# Exploring a minibinder for a MarR family regulator

The target is a MarR family transcriptional regulator from Alphaproteobacteria.

Target sequence: MMNTVTSLMAESPEHLSPIGAGVLVAAHFGVSSDSRSFASKLGVAHALVLRECVTLAEEHQLISLENREERSQRLFYSLTAQGHDLLAKVH

Starting binder sequence: SSELAREIRKRLKKVGKKSPKKYRRYVKYFRIFQKLQARAAEGKVSPEIVRGFGELLLEPLAQAENDDDDDN

Predicted starting complex, target first:
């Protein structure tokens, strides 16, 4: 669902895909902090989750990539300070 | 938005007919979505993140409605 009026409010660091937003939310609320658990719990293809995790880390610096299992490609991550700020702003 | 919340509830009802286990899981995610809506209304989280999470829930709920996953 695309809403063109809403796009006028978007700024680059907060312009996230649904999967990207979900990864941050799931990490924040303790639902999941690895790509395979997230993919399984949210019903999303693991390859798509991996791509979004890399984007979140490399383009947005919202998560930190910690460990990757070589065979499964399971990727462990945690929120950065910037990632935490997006989900629990302190005024 | 209320439109997105209504669509998620609609899909949840359909999932509940096929899988009580998936229903209980996605109700938990819907409650997280509602918490995020409240935080956004207070200016504590970007509305774009709330929308993205809500949109994320729609696709797997639609898939659970139409496709039965095999636990092989």
């Amino acid at each position: 669902m695309m809403n063109t009026v809403t796009s006028l409010m978007a700024e680059s660091p907060e312009h996230l895909s649904p999967i990207g937003a979900g990864v941050l939310v799931a990490a924040h609320f303790g639902v999941s902090s690895d790509s395979r658990s997230f993919a399984s719990k949210l019903g999303v293809a693991h390859a798509l989750v991996l791509r979004e995790c890399v984007t979140l880390a490399e383009e947005h610096q919202l998560i930190s990539l910690e460990n990757r299992e070589e065979r499964s490609q399971r990727l462990f991550y945690s929120l950065t300070a910037q990632g935490h700020d997006l989900l629990a702003k302190v005024h | 938005s209320s439109e997105l919340a209504r669509e998620i509830r609609k899909r949840l009802k359909k999932v509940g007919k096929k899988s009580p286990k998936k229903y209980r899981r996605y109700v938990k995610y819907f409650r997280i979505f509602q918490k995020l809506q409240a935080r956004a209304a207070e200016g504590k989280v970007s509305p774009e993140i709330v929308r993205g999470f809500g949109e994320l829930l729609l696709e797997p709920l639609a898939q659970a409605e139409n496709d039965d996953d095999d636990d092989n």

All structures here are computer models, and every effect on binding is predicted from them rather than measured.

## G52F/E55F

What happens when G52F/E55F puts two phenylalanines on the binder's third helix?

Prediction: The variant is expected to diminish binding sharply, so the starting design remains the incumbent, the best so far. Binder G52 grazes target P18 and A21, and E55 rests against P18. The variant cannot be placed reliably on the target. A ring may not fit where glycine sat, though either replacement could be responsible.

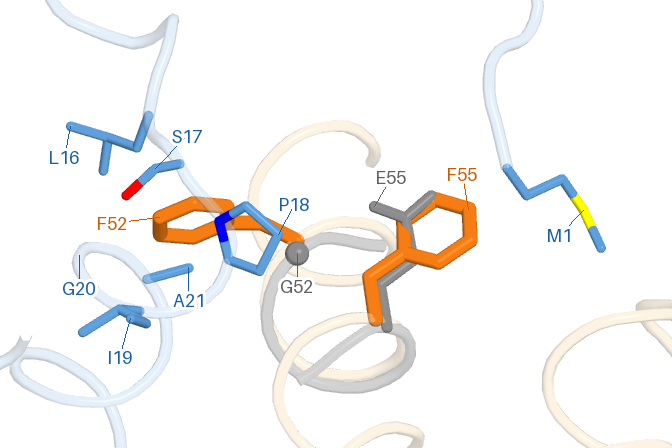
G52F/E55F overlaid on the earlier pose, with old side chains gray, new ones orange and target residues, including P18 and A21, blue. The close-ups each come from a single predicted structure, whose polar contacts are dashed; the text follows the consensus of the predictions, so the two can differ.

## E48R/I49T

How does the third helix respond to E48R/I49T?

Prediction: The effect is strongly negative. In the incumbent, E48 lies against target E14, and I49 against target L86 and L87. No dependable binding mode emerges for the variant. Threonine is smaller and more polar than isoleucine and may suit those leucines poorly, but its effect cannot be separated from arginine's.

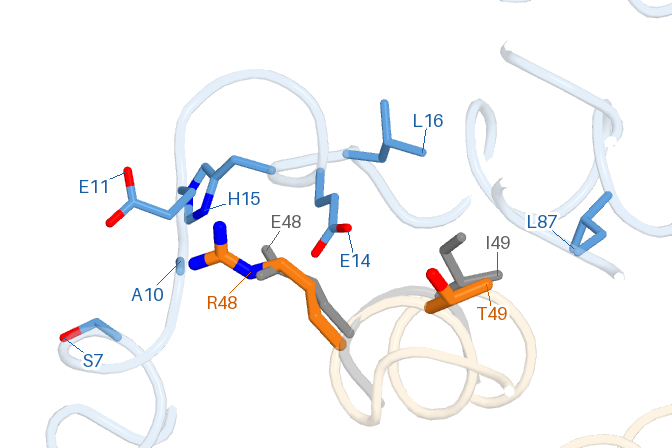
E48R/I49T superimposed on the earlier pose, near target E14, L16 and L87.

## I32S/E48I

What does I32S/E48I do across the second and third helices?

Prediction: The pair is very damaging in the model. Binder I32 originally meets target F29, and E48 meets target E14, but the variant's contacts are uncertain. Serine probably gives the aromatic ring too little nonpolar cover, while isoleucine offers no polar group to the target's loop.

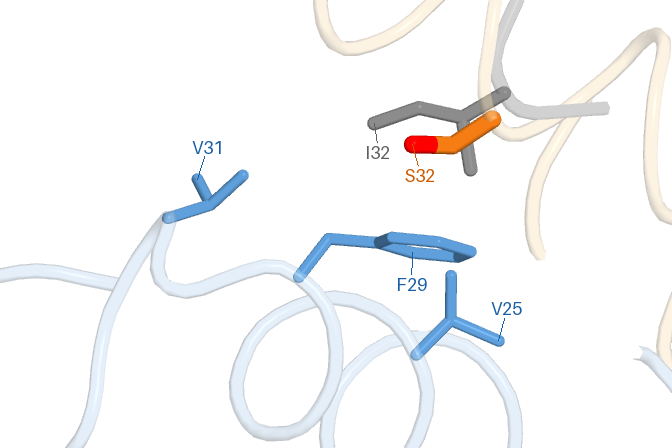
I32S beside target V25, F29 and V31.

## K44R/E48H

How does K44R/E48H, in the binder's loop and the third helix after it, affect binding?

Prediction: It is expected to boost binding, and this variant becomes the incumbent. R44 keeps lysine's backbone-to-backbone hydrogen bond with target K89. Where E48 only leaned on target E14, H48 lies against P13 and E14 and hydrogen-bonds to the backbone of P13, E14 and L16. These bonds, and the removal of a negative charge beside E14, plausibly explain the gain, although arginine may contribute.

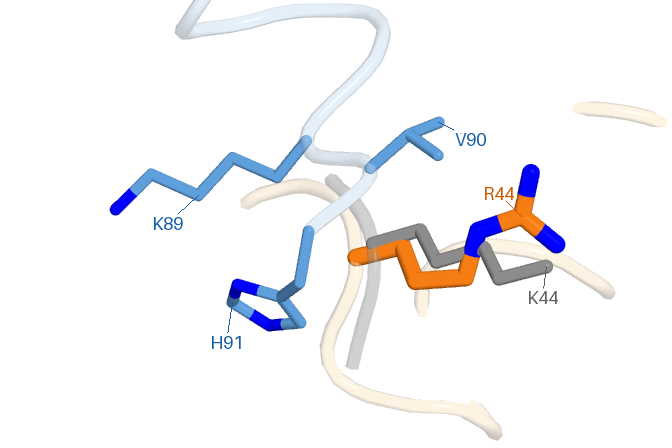
K44R alongside target K89, V90 and H91.

## R44T/F53L

What follows from R44T/F53L, which shrinks side chains in the loop and third helix?

Prediction: Computed binding diminishes greatly. T44 loses the backbone bond to target K89 and only skims K89 and V90. F53 covered target G22 and V25, whereas L53 reaches only V25. Binder R39 also loses its hydrogen bonds to target H28 and L87, and binder P60 leaves target L42. Leucine may underfill the space over G22, which has no side chain, though the loop replacement could matter too.

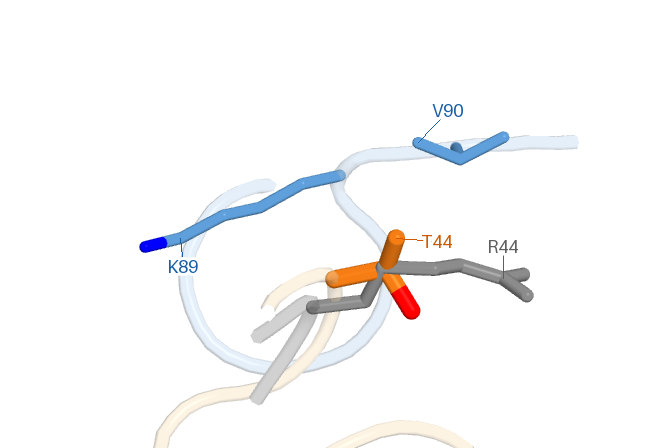
R44T next to target K89 and V90.

## Y29F/G52A

What if Y29F/G52A removes a hydroxyl from the second helix and adds a methyl to the third?

Prediction: The pair is tolerated, with too little change to displace the incumbent. F29 keeps tyrosine's contacts with target V31, K41 and L42, suggesting that the ring matters more than the hydroxyl. A52 lightly brushes target L16 and S17 as well as P18 and A21. Meanwhile, binder H48 loses its bond to target L16, and I49 its contact with target L87.

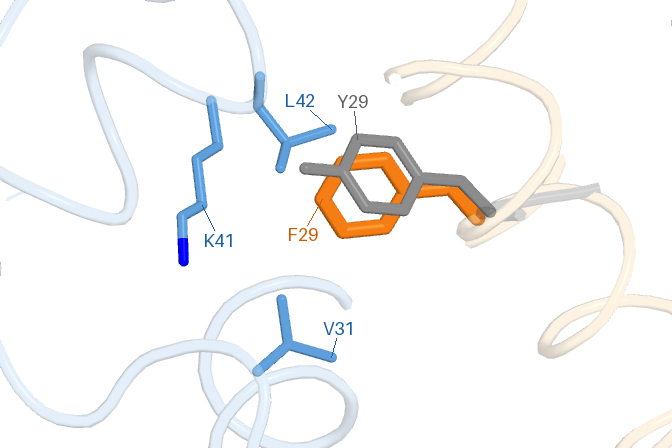
Y29F among target V31, K41 and L42.

## R39E/R44Q

How does the binder fare when R39E/R44Q replaces arginines in the second helix and loop?

Prediction: The effect is about neutral, and the incumbent stays. R39 hydrogen-bonded to target H28 and the L87 backbone, whereas E39 rests on target V90. Q44 lies against target K89 without the backbone bond. Binder K35 gains contacts with target F29 and V90 and a bond to the H91 backbone, which may offset the losses.

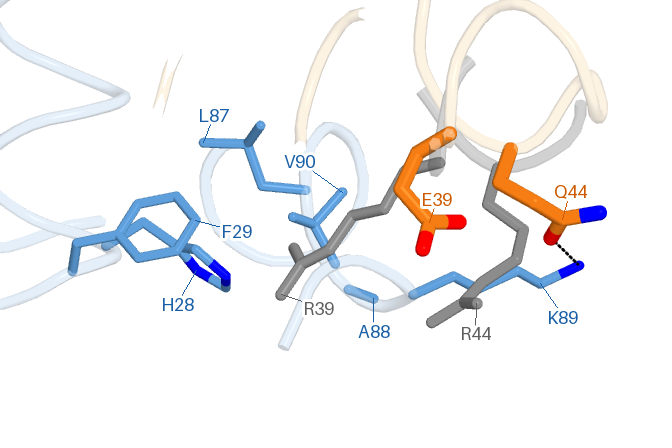
R39E/R44Q with target H28, F29, L87, K89 and V90.

## K35W/I49F

What comes of K35W/I49F, which adds aromatic rings to the second and third helices?

Prediction: The variant is expected to be severely damaging. Before the change, K35 only grazes target F29, and I49 nestles against target L86 and L87. Afterward, the binder has no trustworthy placement. A rigid phenylalanine may crowd the leucines, but the bulky tryptophan is also a possible cause.

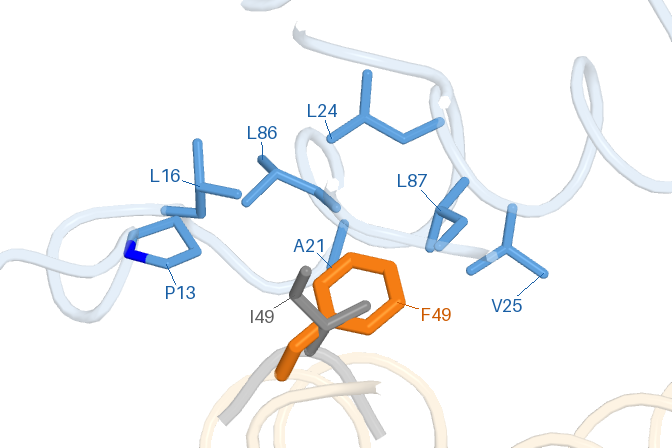
I49F overlaid on the earlier pose, among target L16, V25, L86 and L87.

## I49F/P60Y

And what of I49F/P60Y, with both rings on the third helix?

Prediction: The modelled effect is again strongly negative. The incumbent's I49 meets target L86 and L87 and its P60 meets target L42, while the variant's interface is unresolved. Two setbacks sharing I49F cast suspicion on that ring without isolating it, since tyrosine may itself be too large at position 60.

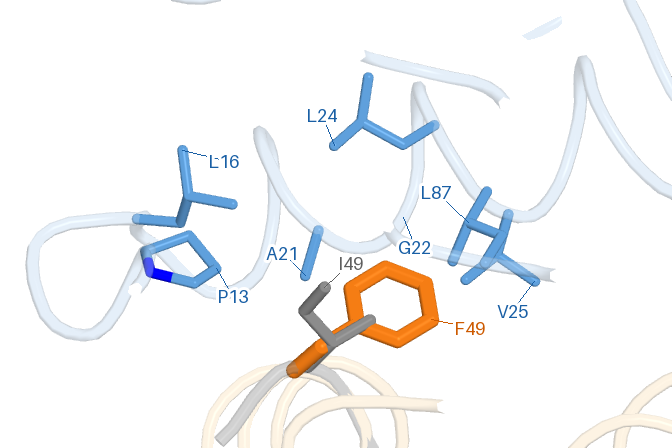
I49F mapped onto the earlier pose, near target L16, A21, V25 and L87.

## R25G/F53I

What is the effect of R25G/F53I in the second and third helices?

Prediction: Binding is expected to diminish steeply. Binder R25 makes only glancing contact with target S40 and K41, while F53 sits over target G22 and V25. The variant yields no convincing complex. Like leucine earlier, isoleucine may be a poor substitute for the broad ring, and glycine could also destabilize the second helix.

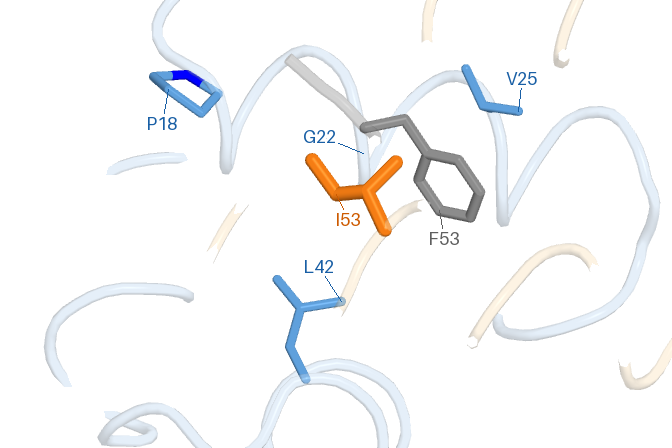
F53I facing target P18, G22, V25 and L42.

## Y29W/S46M

How do the larger side chains of Y29W/S46M sit in the second helix and loop?

Prediction: The effect on computed binding is negative. W29 retains target V31, K41 and L42, adds A26 and hydrogen-bonds to the K41 backbone. M46 settles against target L86, which serine scarcely reached. However, binder H48 loses its bond to target L16, and I49 parts from target L87. The same losses were tolerated with Y29F/G52A, so the contacts do not readily explain the decline.

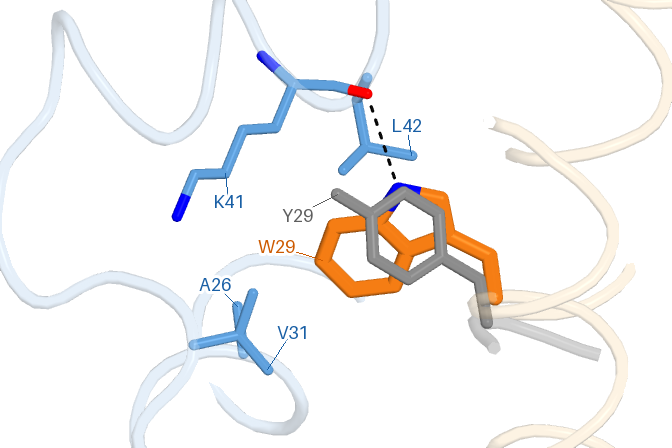
Y29W beside target A26, V31, K41 and L42.

## H48Q/L56V

Where does H48Q/L56V, on the third helix, leave the design?

Prediction: The replacements are tolerated, but are not carried forward. Q48 still touches target P13 and E14, keeping only the E14 bond among histidine's backbone hydrogen bonds. The shorter V56 holds target P18 and I19 but no longer reaches L42. Preserving the polar or hydrophobic character of each position may be enough.

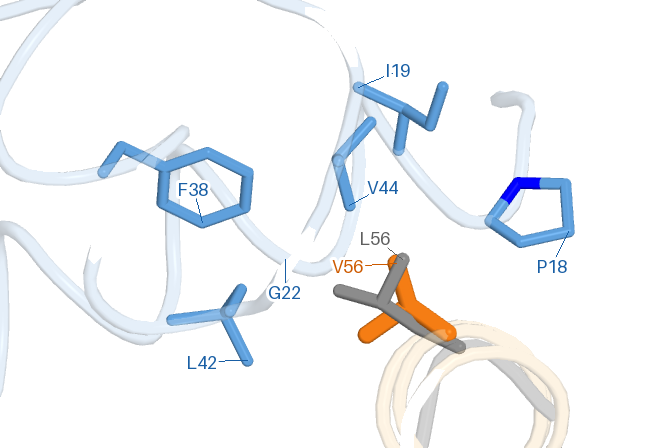
L56V near target P18, I19, F38 and L42.

## G52A/P60S

What results when G52A/P60S replaces a glycine and a proline in the third helix?

Prediction: The variant is advantageous in the model and becomes the incumbent. S60 keeps proline's contact with target L42 and adds a hydrogen bond to its backbone. A52, like glycine, only skims the target around P18 and A21. Binder R44 gains a further bond to the target K89 backbone, while I49 loses target L87. Because G52A was neutral alongside Y29F, serine seems the likelier contributor, though both replacements could favor a more regular helix.

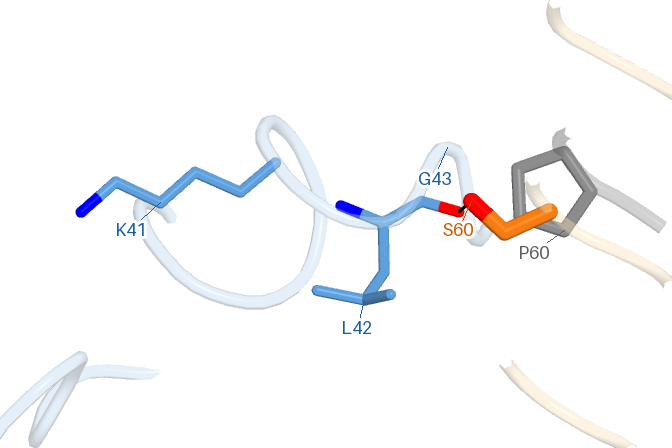
P60S alongside target K41, L42 and G43.

## L56M/L57G

What does L56M/L57G do at neighboring leucines of the third helix?

Prediction: A large loss of binding is expected. Binder L56 bridges target P18, I19 and L42, while L57 only brushes L42. The variant cannot be positioned with confidence. Glycine may weaken the helix or the binder's core, and flexible methionine may fit the hydrophobic patch less well than leucine or valine.

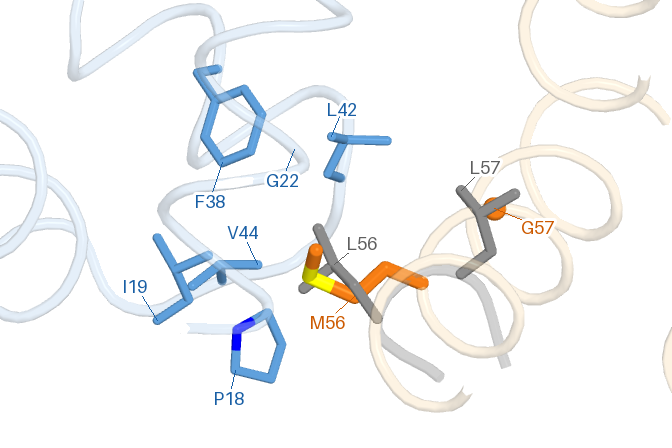
L56M/L57G opposite target P18, I19, F38 and L42.

## Y26L/R44K

How does Y26L/R44K, which alters the second helix and restores the loop's lysine, compare?

Prediction: Modelled binding is essentially unchanged, so the incumbent stands. L26, like tyrosine, stays at the fringe of target K41 and L42. K44 preserves the backbone-to-backbone bond with target K89 but lacks arginine's additional bond. Neither that extra bond nor the ring at position 26 appears essential.

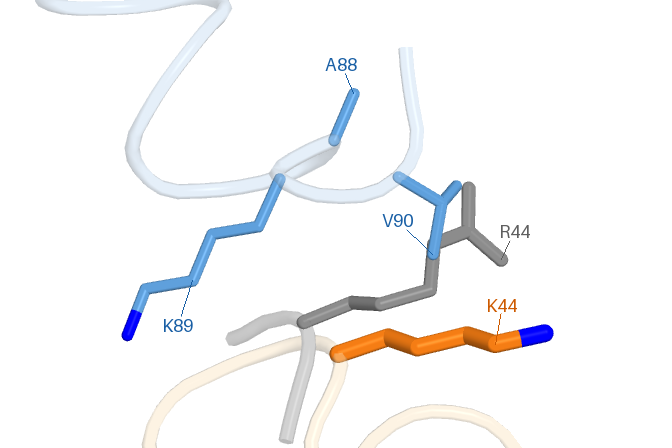
R44K next to target A88, K89 and V90.

## Y29D/S60M

What happens with Y29D/S60M in the second and third helices?

Prediction: The combination is computed to be highly damaging. In the incumbent, Y29 covers target V31 and L42, and S60 bonds to the L42 backbone. No reliable arrangement is found for the variant. Aspartate would bring a charge to a nonpolar patch and methionine lacks serine's hydroxyl, so both may contribute.

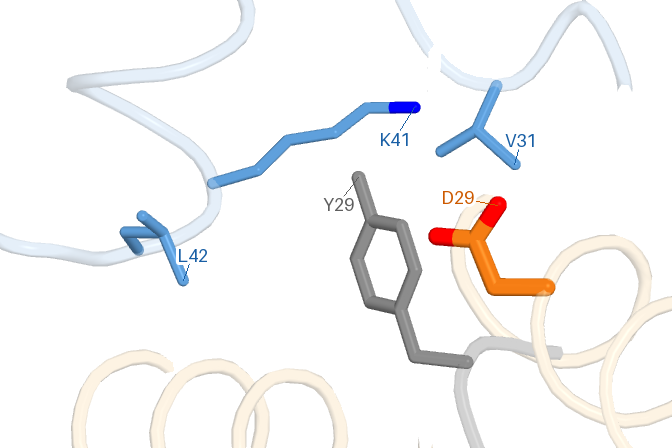
Y29D facing target V31, K41 and L42.

## L36F/L57V

How does exchanging leucines of the second and third helices through L36F/L57V play out?

Prediction: The effect is markedly negative. Binder L36 fits against target V25 and F29, and L57 lies just within reach of target L42. The new contacts cannot be assigned with confidence. Both replacements remain hydrophobic, which points to shape: phenylalanine may be too bulky, and valine is less suited to a helix.

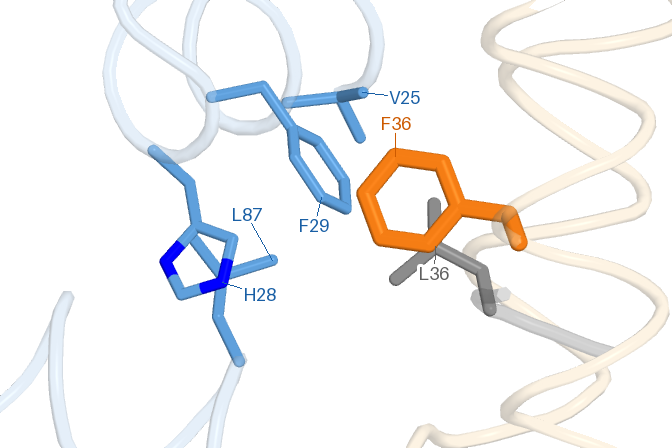
L36F among target V25, H28, F29 and L87.

## R39A/I49L

What does R39A/I49L bring to the second and third helices?

Prediction: The computed effect is positive, making this variant the incumbent. L49 keeps target L16 and L86, gives up P13 and regains L87. A39 trades arginine's contacts with target H28, F29 and L87 for V90. Binder K35 now touches target H91 and bonds to its backbone, and L36 shifts from target F29 to V90. Binder R44 loses its backbone-to-backbone bond with target K89, and V45 leaves target L87. Leucine's branching may suit the patch while alanine lets its neighbors resettle, but neither is tested alone.

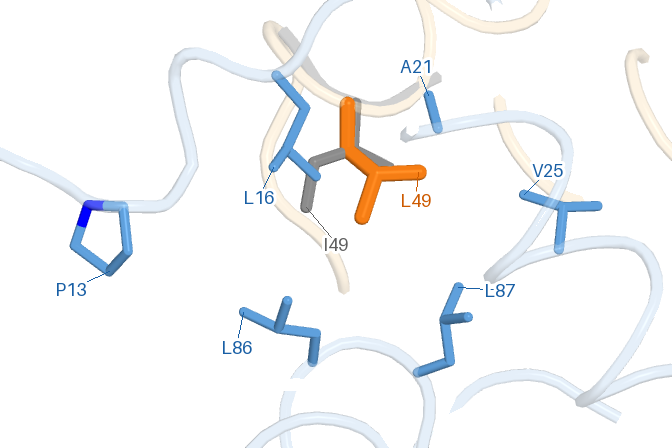
I49L surrounded by target L16, V25, L86 and L87.

## K35R/Q63L

What difference does K35R/Q63L make in the second and third helices?

Prediction: The pair is tolerated without a clear gain, and the incumbent is kept. R35 preserves lysine's contact with target F29 and its bond to the H91 backbone, but no longer rests against H91. L63, like glutamine, hardly reaches target G43, and binder H48 picks up target P13. A conservative exchange and a peripheral one plausibly leave the interface much as it was.

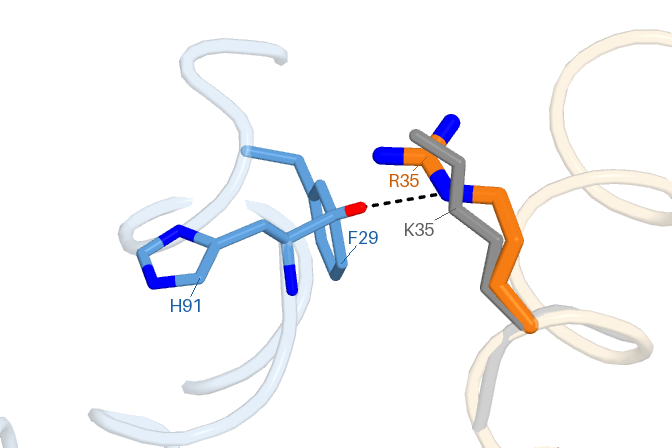
K35R beside target F29 and H91.

## What does this target want from a binder?

The best design overall carries R39A/K44R/E48H/I49L/G52A/P60S. It is predicted to bind far better than the starting design, with a confidently modelled interface.

Final binder sequence: SSELAREIRKRLKKVGKKSPKKYRRYVKYFRIFQKLQAAAAEGRVSPHLVRAFGELLLESLAQAENDDDDDN

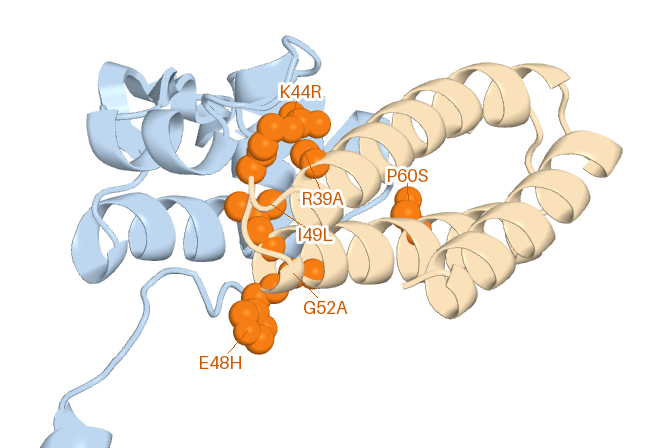
The final complex, with the target pale blue, the binder pale orange and side chains that differ from the start as orange spheres.

The predictions favor a closely fitted hydrophobic face, although paired replacements make each position's preference an inference. On the binder's second helix, that means tyrosine or phenylalanine at 29 against target V31, K41 and L42, isoleucine at 32 against target F29, and leucine at 36 against target V25 and V90. On the third, it means leucine at 49 among target L16, L86 and L87, phenylalanine at 53 over target G22 and V25, and leucine or valine at 56 against target P18 and I19.

Around this face, the models favor hydrogen bonds to the target's backbone, from binder S60 to L42, from lysine or arginine at 35 to H91, and from the same types at 44 to K89. Binder V45 and the small A39 rest on target V90, and binder S46 bonds to target E14. Histidine or glutamine suits position 48, although histidine's early bonds do not persist in the final model.

The predictions disfavor variants with aromatic bulk at binder positions 36, 49 or 52, large residues at 60, small polar or charged residues in the hydrophobic face, no ring at 53, or new glycines within helices. Extra contacts at one position, as with W29, do not ensure better predicted binding.